The target is bacterial dihydroneopterin aldolase: MSQKITTLIKDHEFETIIGMLDFERTTPQKVRMNASFCSSGFIDYVSVIEFIEKFYNERKFKSVEESLEATSKALKENFKDLISLNLEILKIEILKNATVGAKIESVY

The starting binder is a nanobody, numbered sequentially rather than by an antibody scheme: EVQLVESGGGVVQPGRSLRLSCAASGFTFSDYTMHWVRQAPGKGLEWIGNIFLTGDTFYNPSLKSLVTISRDDSTNTLYLQMNSLRAEDTAIYYCARNPPGYFSTNPSQLDYWGKGTLVTVSS

Predicted starting complex, target first:
């Protein structure tokens, strides 16, 4: 028998400086995060949320794509039992009738 | 047994610099994120920052310009460099270990602590 538990973080919203536009460099915007991960040992999902928020607010990323690459790497470094990660970040305020963003899929 | 031993504390004049050390034993130091925390007289614990396995650091925003955390995995030693010290930096300074699978800037989440080293900033 083969079983795999995937931990889910859905629809977590937080504010961060992200993007290259002039107003984006000084005005926090709300983003929505969805993540899922597998690990060989225990990983606390509240800790993953806290880590991601603090990492984004420290780094003030210039693009969603840059943020995904850097965060995927930093999560593995802090949570060494991480096997795989899907991480999606959406800018939910920048367009009136759409959300836009990107997703990274990592296997470690 | 896990042990963390801080050193380098003492009395310093305002405006001076001080480097604290934390000697680690009883675990594979290179596998753990490590933290510095301080407690001023009569105050609660204040998280200073941490350092990841790779040497990357997070800092408390209010202290970021004053402190630098480093590690030397070959000697199992954690360091805290403090610059431009002020009287309000008087505190007991602790090193602490991050529990596997967790991350928080809340000191109550840290699993092993040193005894602390006292830093007094006084003219």
């Amino acid at each position: 028998m083969s079983q795999k538990i995937t931990t889910l973080i859905k629809d977590h919203e937080f504010e961060t400086i992200i993007g290259m536009l002039d107003f984006e460099r000084t005005t926090p915007q709300k983003v929505r995060m969805n993540a899922s991960f597998c690990s060989s040992g225990f990983i606390d999902y509240v800790s993953v949320i806290e880590f991601i928020e603090k990492f984004y607010n420290e780094r003030k990323f210039k693009s969603v794509e840059e943020s995904l690459e850097a965060t995927s790497k930093a999560l593995k470094e802090n949570f060494k039992d991480l096997i795989s990660l899907n991480l999606e970040i959406l800018k939910i305020e920048i367009l009136k009738n759409a959300t836009v963003g990107a997703k990274i899929e990592s296997v470690y | 047994e896990v042990q963390l031993v801080e050193s380098g504390g003492g009395v310093v004049q305002p405006g001076r610099s001080l480097r604290l050390s934390c000697a680690a034993s009883g675990f594979t130091f290179s596998d753990y994120t490590m933290h510095w925390v301080r407690q001023a007289p009569g105050k609660g614990l204040e998280w200073i920052g941490n350092i990841f396995l790779t040497g990357d650091t997070f800092y408390n925003p209010s202290l970021k310009s004053l402190v630098t955390i480093s590690r030397d995995d070959s000697t199992n030693t954690l360091y805290l460099q403090m610059n431009s010290l002020r009287a309000e930096d008087t505190a007991i300074y602790y090193c602490a270990r991050n529990p596997p699978g967790y991350f928080s800037t809340n000191p109550s989440q840290l699993d092993y602590w040193g005894k602390g080293t006292l830093v007094t900033v006084s003219s």

All structures and binding effects here are computed, not measured, and may be mistaken.

What happens when the binder takes T33A in CDR1 together with G101S in CDR3? The variant ranks worse than the starting design, which remains the reference, meaning the best design so far. One edit removes a hydroxyl and a methyl group, while the other adds a side chain to a flexible glycine. Neither design has a reliable placement on the target, so contacts cannot explain the result or divide the blame.

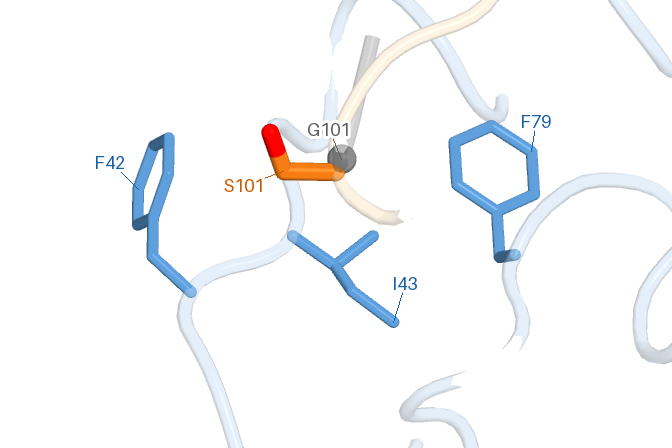
G101S is shown near target Phe42, Ile43 and Phe79, with the old residue gray, the new one orange and the target's residues blue. The close-ups each come from a single predicted structure, whose polar contacts are dashed; the discussion ignores those that don't recur across predictions.

How does the starting design respond to T33I alone? It underperforms in silico with this edit, which is set aside. Isoleucine keeps the branched shape of threonine but is larger and cannot form side-chain hydrogen bonds. With the binding geometry uncertain both before and after, there is no telling which difference matters.

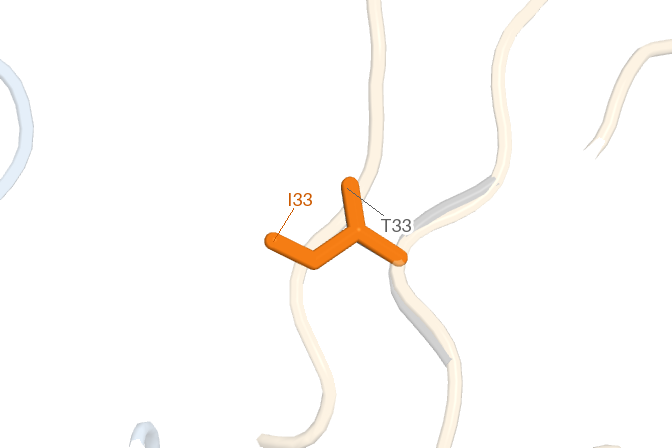
T33I is shown with the old binder laid onto the new pose and no target residue near enough to draw.

What does adding a hydroxyl to a CDR3 ring, through F103Y, do? The variant ranks about the same, and the reference stays. The model does now settle on a placement, in which binder Tyr103 lies against the helical target residues Ser47, Glu50 and Phe51 and hydrogen-bonds to Ser47 through its backbone. These contacts bring no clear advance in rank.

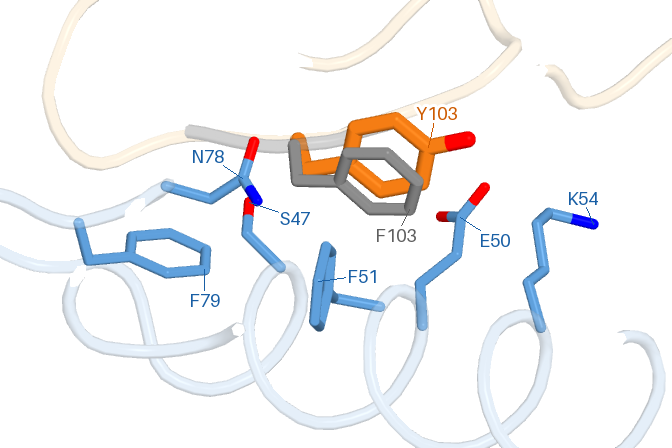
F103Y is shown among target Ser47, Glu50, Phe51, Lys54, Asn78 and Phe79.

What follows from removing a CDR2 side chain with T54G? The variant comes out ahead in the prediction and becomes the reference. It has a well-defined pose, which the starting design lacks, although binder Gly54 only grazes target Glu77. So slight a contact is unlikely to account for the gain. Glycine may instead relieve crowding or let the loop take a shape that threonine disfavors.

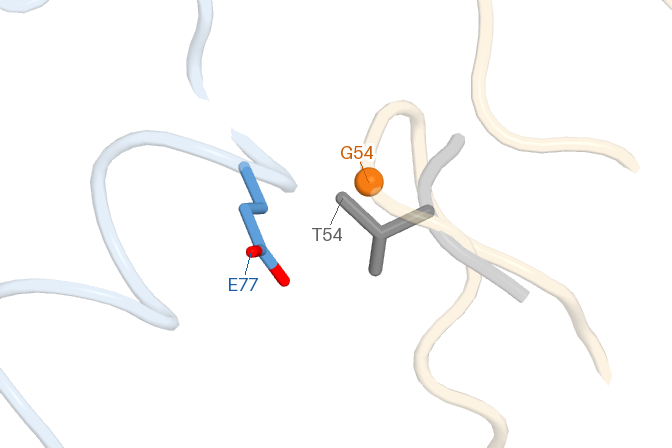
T54G is shown beside target Glu77.

With Gly54 carried forward, how does Y102R in CDR3 fare? It is predicted to bind more weakly and is not kept. Binder Tyr102 rests against Phe42 and Asp44 in a target loop. Arginine still touches Phe42 and forms a salt bridge with Asp44, but the hydrogen bond from binder Thr33 to target Asn78 disappears. The new charge pair apparently does not make up for losing the ring and that more distant bond.

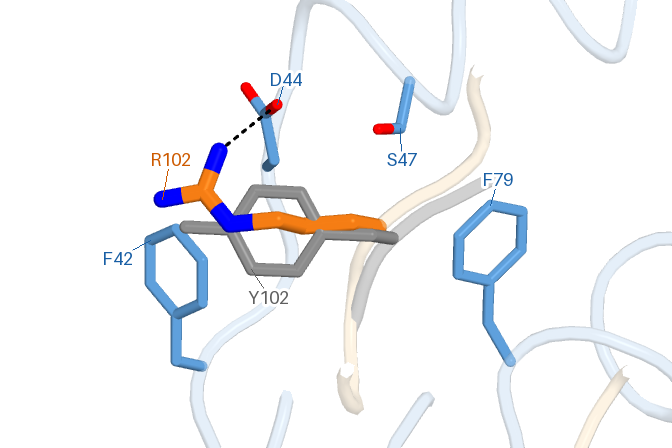
Y102R is shown with target Phe42, Asp44, Ser47 and Phe79.

What does T33I do in the binder that carries Gly54? It ranks worse, so threonine stays. In the reference, binder Thr33 hydrogen-bonds to target Asn78. An isoleucine side chain cannot supply that bond, and the variant has no dependable pose. The polar contact may help to position the binder while the surrounding residues are as they are here.

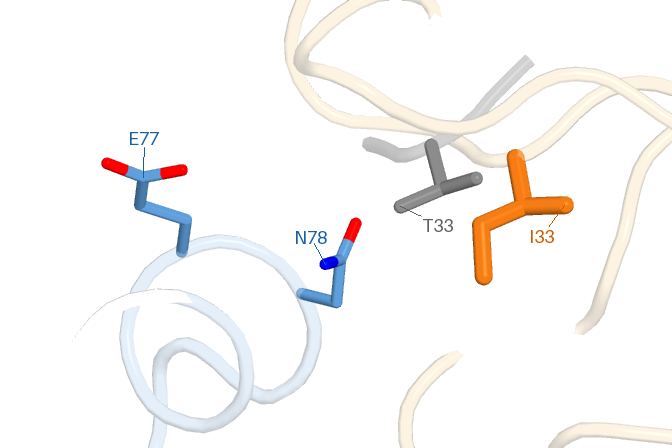
T33I is shown next to target Glu77 and Asn78.

How does an acidic residue in CDR2, introduced by L53D, affect the design? The variant comes out far behind in the prediction. In the reference, which stands, binder Leu53 leans on target Glu77, and their backbones share a hydrogen bond. With aspartate the model finds no convincing placement. A likely reason is that the edit gives up nonpolar packing and brings a negative charge next to a glutamate.

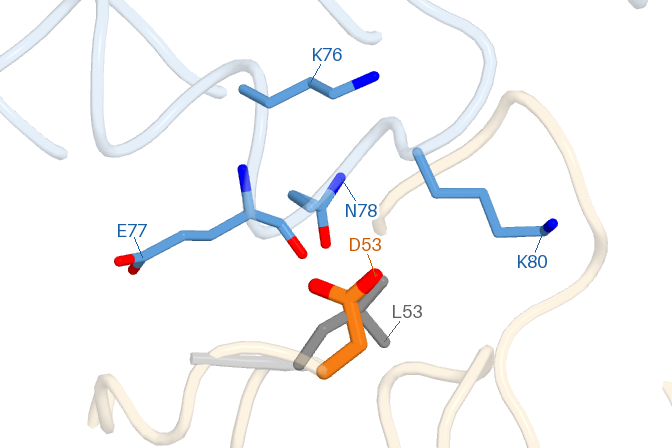
L53D is laid onto the earlier design's pose, near target Lys76, Glu77, Asn78 and Lys80.

What is the effect of G101R in CDR3? The variant is predicted to bind far more weakly, and glycine is retained. Binder Gly101 makes a main-chain hydrogen bond with the backbone of target Asp44, whereas the arginine variant cannot be placed with confidence. A positive charge near an aspartate might look attractive, but a bond between backbones needs a close approach, and a long side chain probably obstructs it.

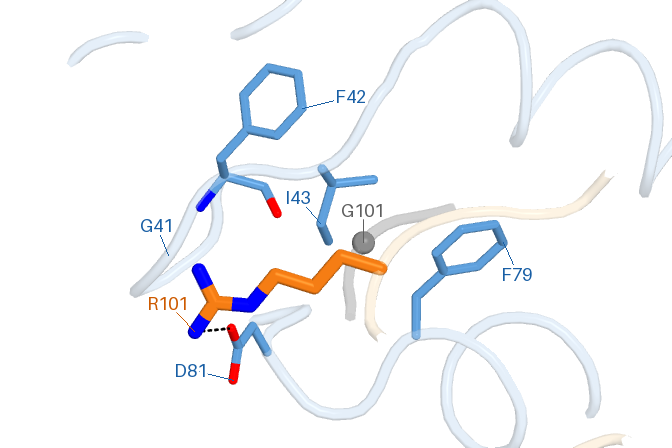
G101R is shown with target Gly41, Phe42, Ile43, Phe79 and Asp81.

What comes of pairing L53V in CDR2 with F103Y in CDR3? The pair outperforms the reference in silico, and both edits are carried forward. Binder Val53 lies against target Glu77 and Asn78, and its backbone hydrogen bond now goes to Asn78 instead of Glu77. Binder Tyr103 keeps the backbone bond to target Ser47 and the packing with Glu50 and Phe51, while trading contact with Lys54 and Phe79 for packing against Ser47.

Elsewhere, binder Asp56 leaves the like charge of target Glu77 and meets target Phe55, while binder Phe58 and Thr105 lose touch with target Phe55 and Lys54, respectively. A better seating with less repulsion could explain the gain. F103Y alone makes little difference in the starting design, but that design lacks Gly54, so neither edit can take sole credit here.

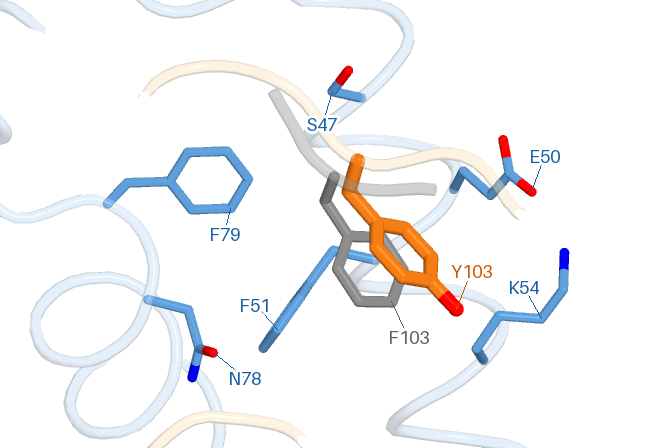
F103Y is shown with target Ser47, Glu50, Phe51, Lys54, Asn78 and Phe79.

Where does T33I rank once the binder has Val53, Gly54 and Tyr103? It ranks better, and the variant becomes the reference. Binder Ile33 replaces the hydrogen bond to target Asn78 with packing against the same residue, and binder Tyr103 shifts some of its packing from target Ser47 to Lys54. The same edit loses ground in both earlier settings, so its value depends on the rest of the binder. Plausibly, L53V and F103Y seat the loops so that a larger nonpolar group fits against Asn78.

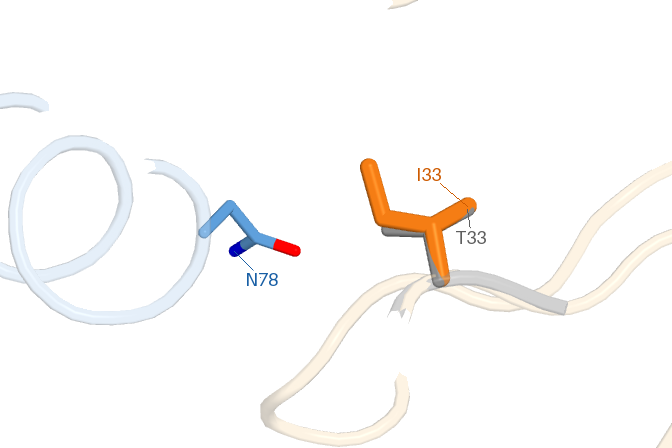
T33I is shown beside target Asn78.

What happens when Y103L exchanges the CDR3 ring for an aliphatic side chain? The prediction is about level, and the reference keeps tyrosine. Binder Leu103 preserves the backbone bond to target Ser47 and the packing with Glu50, Phe51 and Lys54, and it also rests on Ser47. Binder Phe52 loses contact with target Asn78, binder Lys64 loses its salt bridge to target Glu58, and binder Asp56 comes near that same negative residue. Since the rank holds despite these changes, hydrophobic bulk seems to matter more than aromaticity at position 103.

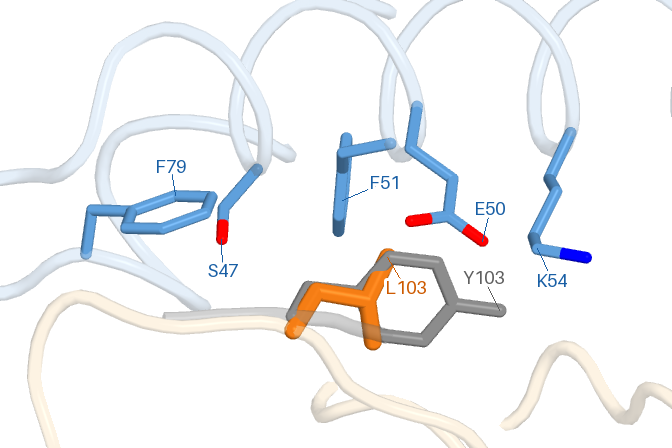
Y103L is shown among target Ser47, Glu50, Phe51, Lys54 and Phe79.

How does the binder fare with F58Q in CDR2 and Y103R in CDR3? It underperforms by a wide margin in silico, and neither edit is kept. In the reference, binder Phe58 lies on target Lys54 and Glu58, and binder Tyr103 covers Glu50, Phe51 and Lys54 along the same helical stretch. With both rings replaced by polar or charged groups, no reliable pose emerges. Lost nonpolar packing is a reasonable explanation, though the share of each edit is unknown.

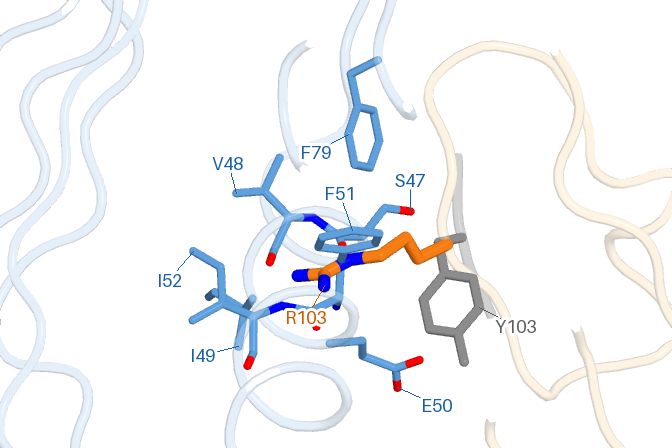
Y103R is laid onto the earlier design's pose, with target residues including Ser47, Glu50, Phe51 and Phe79.

What does a small amide at binder position 103, through Y103N, do? The variant ranks far worse and is dropped. Its placement is uncertain, so the contacts that tyrosine makes with the target helix have no trustworthy counterpart. Asparagine is close to leucine in size and shape but much more polar, which suggests that the surface around target Phe51 needs a nonpolar partner.

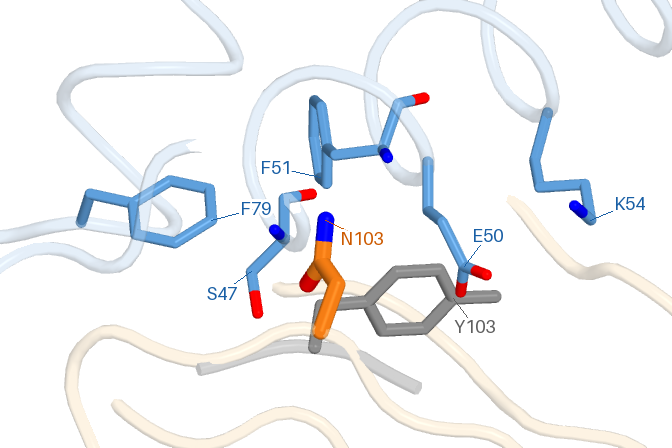
Y103N is laid onto the earlier design's pose, beside target Ser47, Glu50, Phe51, Lys54 and Phe79.

And what if Y103A trims that side chain to a methyl group? The variant is predicted to bind far more weakly, leaving the reference unchanged. Binder Ala103 still makes the backbone hydrogen bond to target Ser47, but the packing against Glu50, Phe51 and Lys54 is gone. This separates the two roles of the residue: the backbone bond appears insufficient without a side chain large enough to cover the helix.

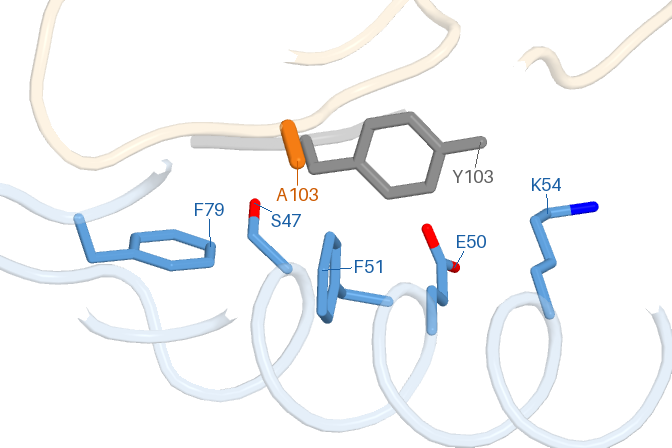
Y103A is shown with target Ser47, Glu50, Phe51, Lys54 and Phe79.

How does V53H in CDR2 compare with the reference? It comes out far behind in the prediction, so valine stays. Like valine, binder His53 touches target Glu77 and Asn78, but it hydrogen-bonds to their backbones, in place of valine's backbone bond to Asn78, and reaches Lys80. Binder Phe58, Tyr103 and Thr105 also gain packing, on target Phe55, Ser47 and Lys54 respectively. However, the salt bridge from binder Asp31 to target Lys80 is lost. The larger ring may disturb that pair, at a cost the added contacts do not repay.

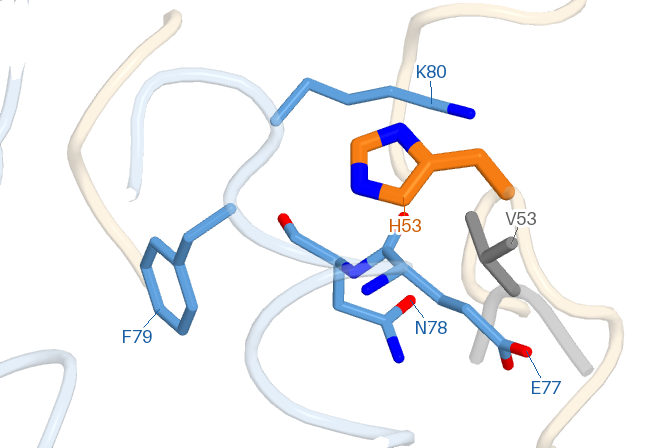
V53H is shown near target Glu77, Asn78, Phe79 and Lys80.

What results from swapping one ring for another in CDR2 with F58H? The variant ranks far worse and is not carried forward. Binder Phe58 rests against target Lys54 and Glu58, whereas the histidine variant has no well-defined position on the target. Although those target residues end in charges, their stems are hydrocarbon. A phenyl ring probably suits those stems better than a smaller, more polar imidazole does.

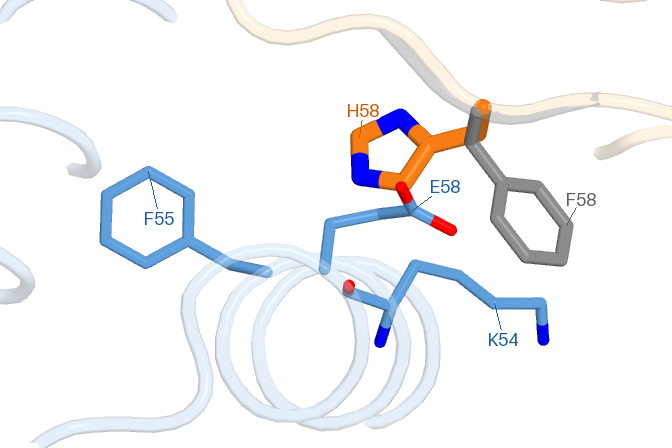
F58H is laid onto the earlier design's pose, next to target Lys54, Phe55 and Glu58.

What do the neighboring CDR3 edits Y103F and S104G do together? They underperform heavily in silico, and the reference stands. Before the edits, binder Tyr103 sits on the target helix and binder Ser104 only brushes target Glu50; afterward the pose is uncertain. The contacts do not explain so large a fall, since phenylalanine packs at this site in an earlier reference. Glycine may loosen the loop, or the hydroxyl may matter more in this setting, but the pair cannot distinguish these possibilities.

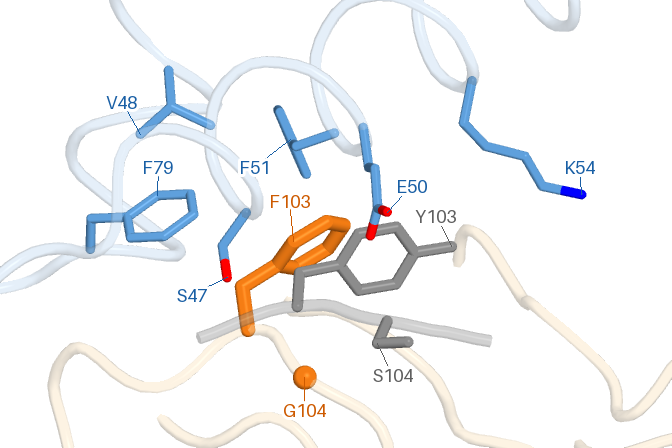
Y103F and S104G are shown with target Ser47, Val48, Glu50, Phe51, Lys54 and Phe79.

The best design overall carries T33I, L53V, T54G and F103Y, ranks far better than the start and has a confidently predicted interface: EVQLVESGGGVVQPGRSLRLSCAASGFTFSDYIMHWVRQAPGKGLEWIGNIFVGGDTFYNPSLKSLVTISRDDSTNTLYLQMNSLRAEDTAIYYCARNPPGYYSTNPSQLDYWGKGTLVTVSS

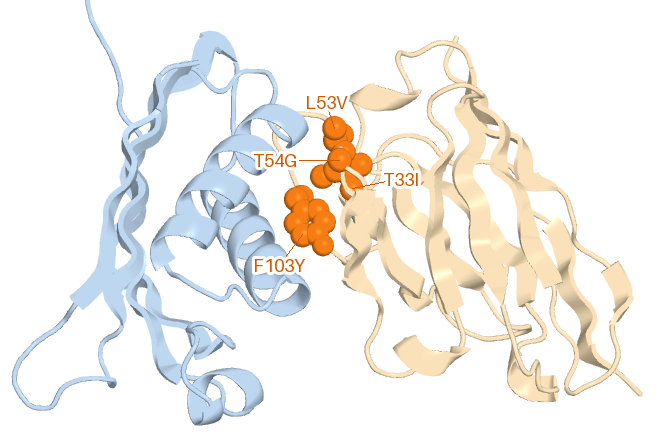
The whole final complex is shown with the target pale blue, the binder pale orange and the side chains that differ from the start as orange spheres.

The predictions favor a binder that lays substantial nonpolar side chains along the target's helical surface from Ser47 to Arg59. Binder position 103 does well with tyrosine or leucine and position 58 with phenylalanine, while binder Phe52 spans target Phe51 and Asn78. At the target loop bearing Phe42 and Asp44, they favor binder Gly101 for a close backbone approach and Tyr102 for packing. Near target Glu77 and Asn78, they favor a compact hydrophobic residue at binder position 53 with glycine beside it, and Ile33 helps only once Val53 and Tyr103 are present. Modelled salt bridges complete the interface, joining binder Asp31, Asp56 and Lys64 to target Lys80, Arg59 and Glu58, respectively, although no edit tests those binder residues directly.

The predictions disfavor alanine or asparagine at binder position 103, histidine at 58, aspartate or histidine at 53, and arginine at 101 or 102. Although this site is rich in charged residues, every variant that adds a charge ranks worse, and the favored designs rely on nonpolar side chains of the right size, with glycine where the loops seem to need room.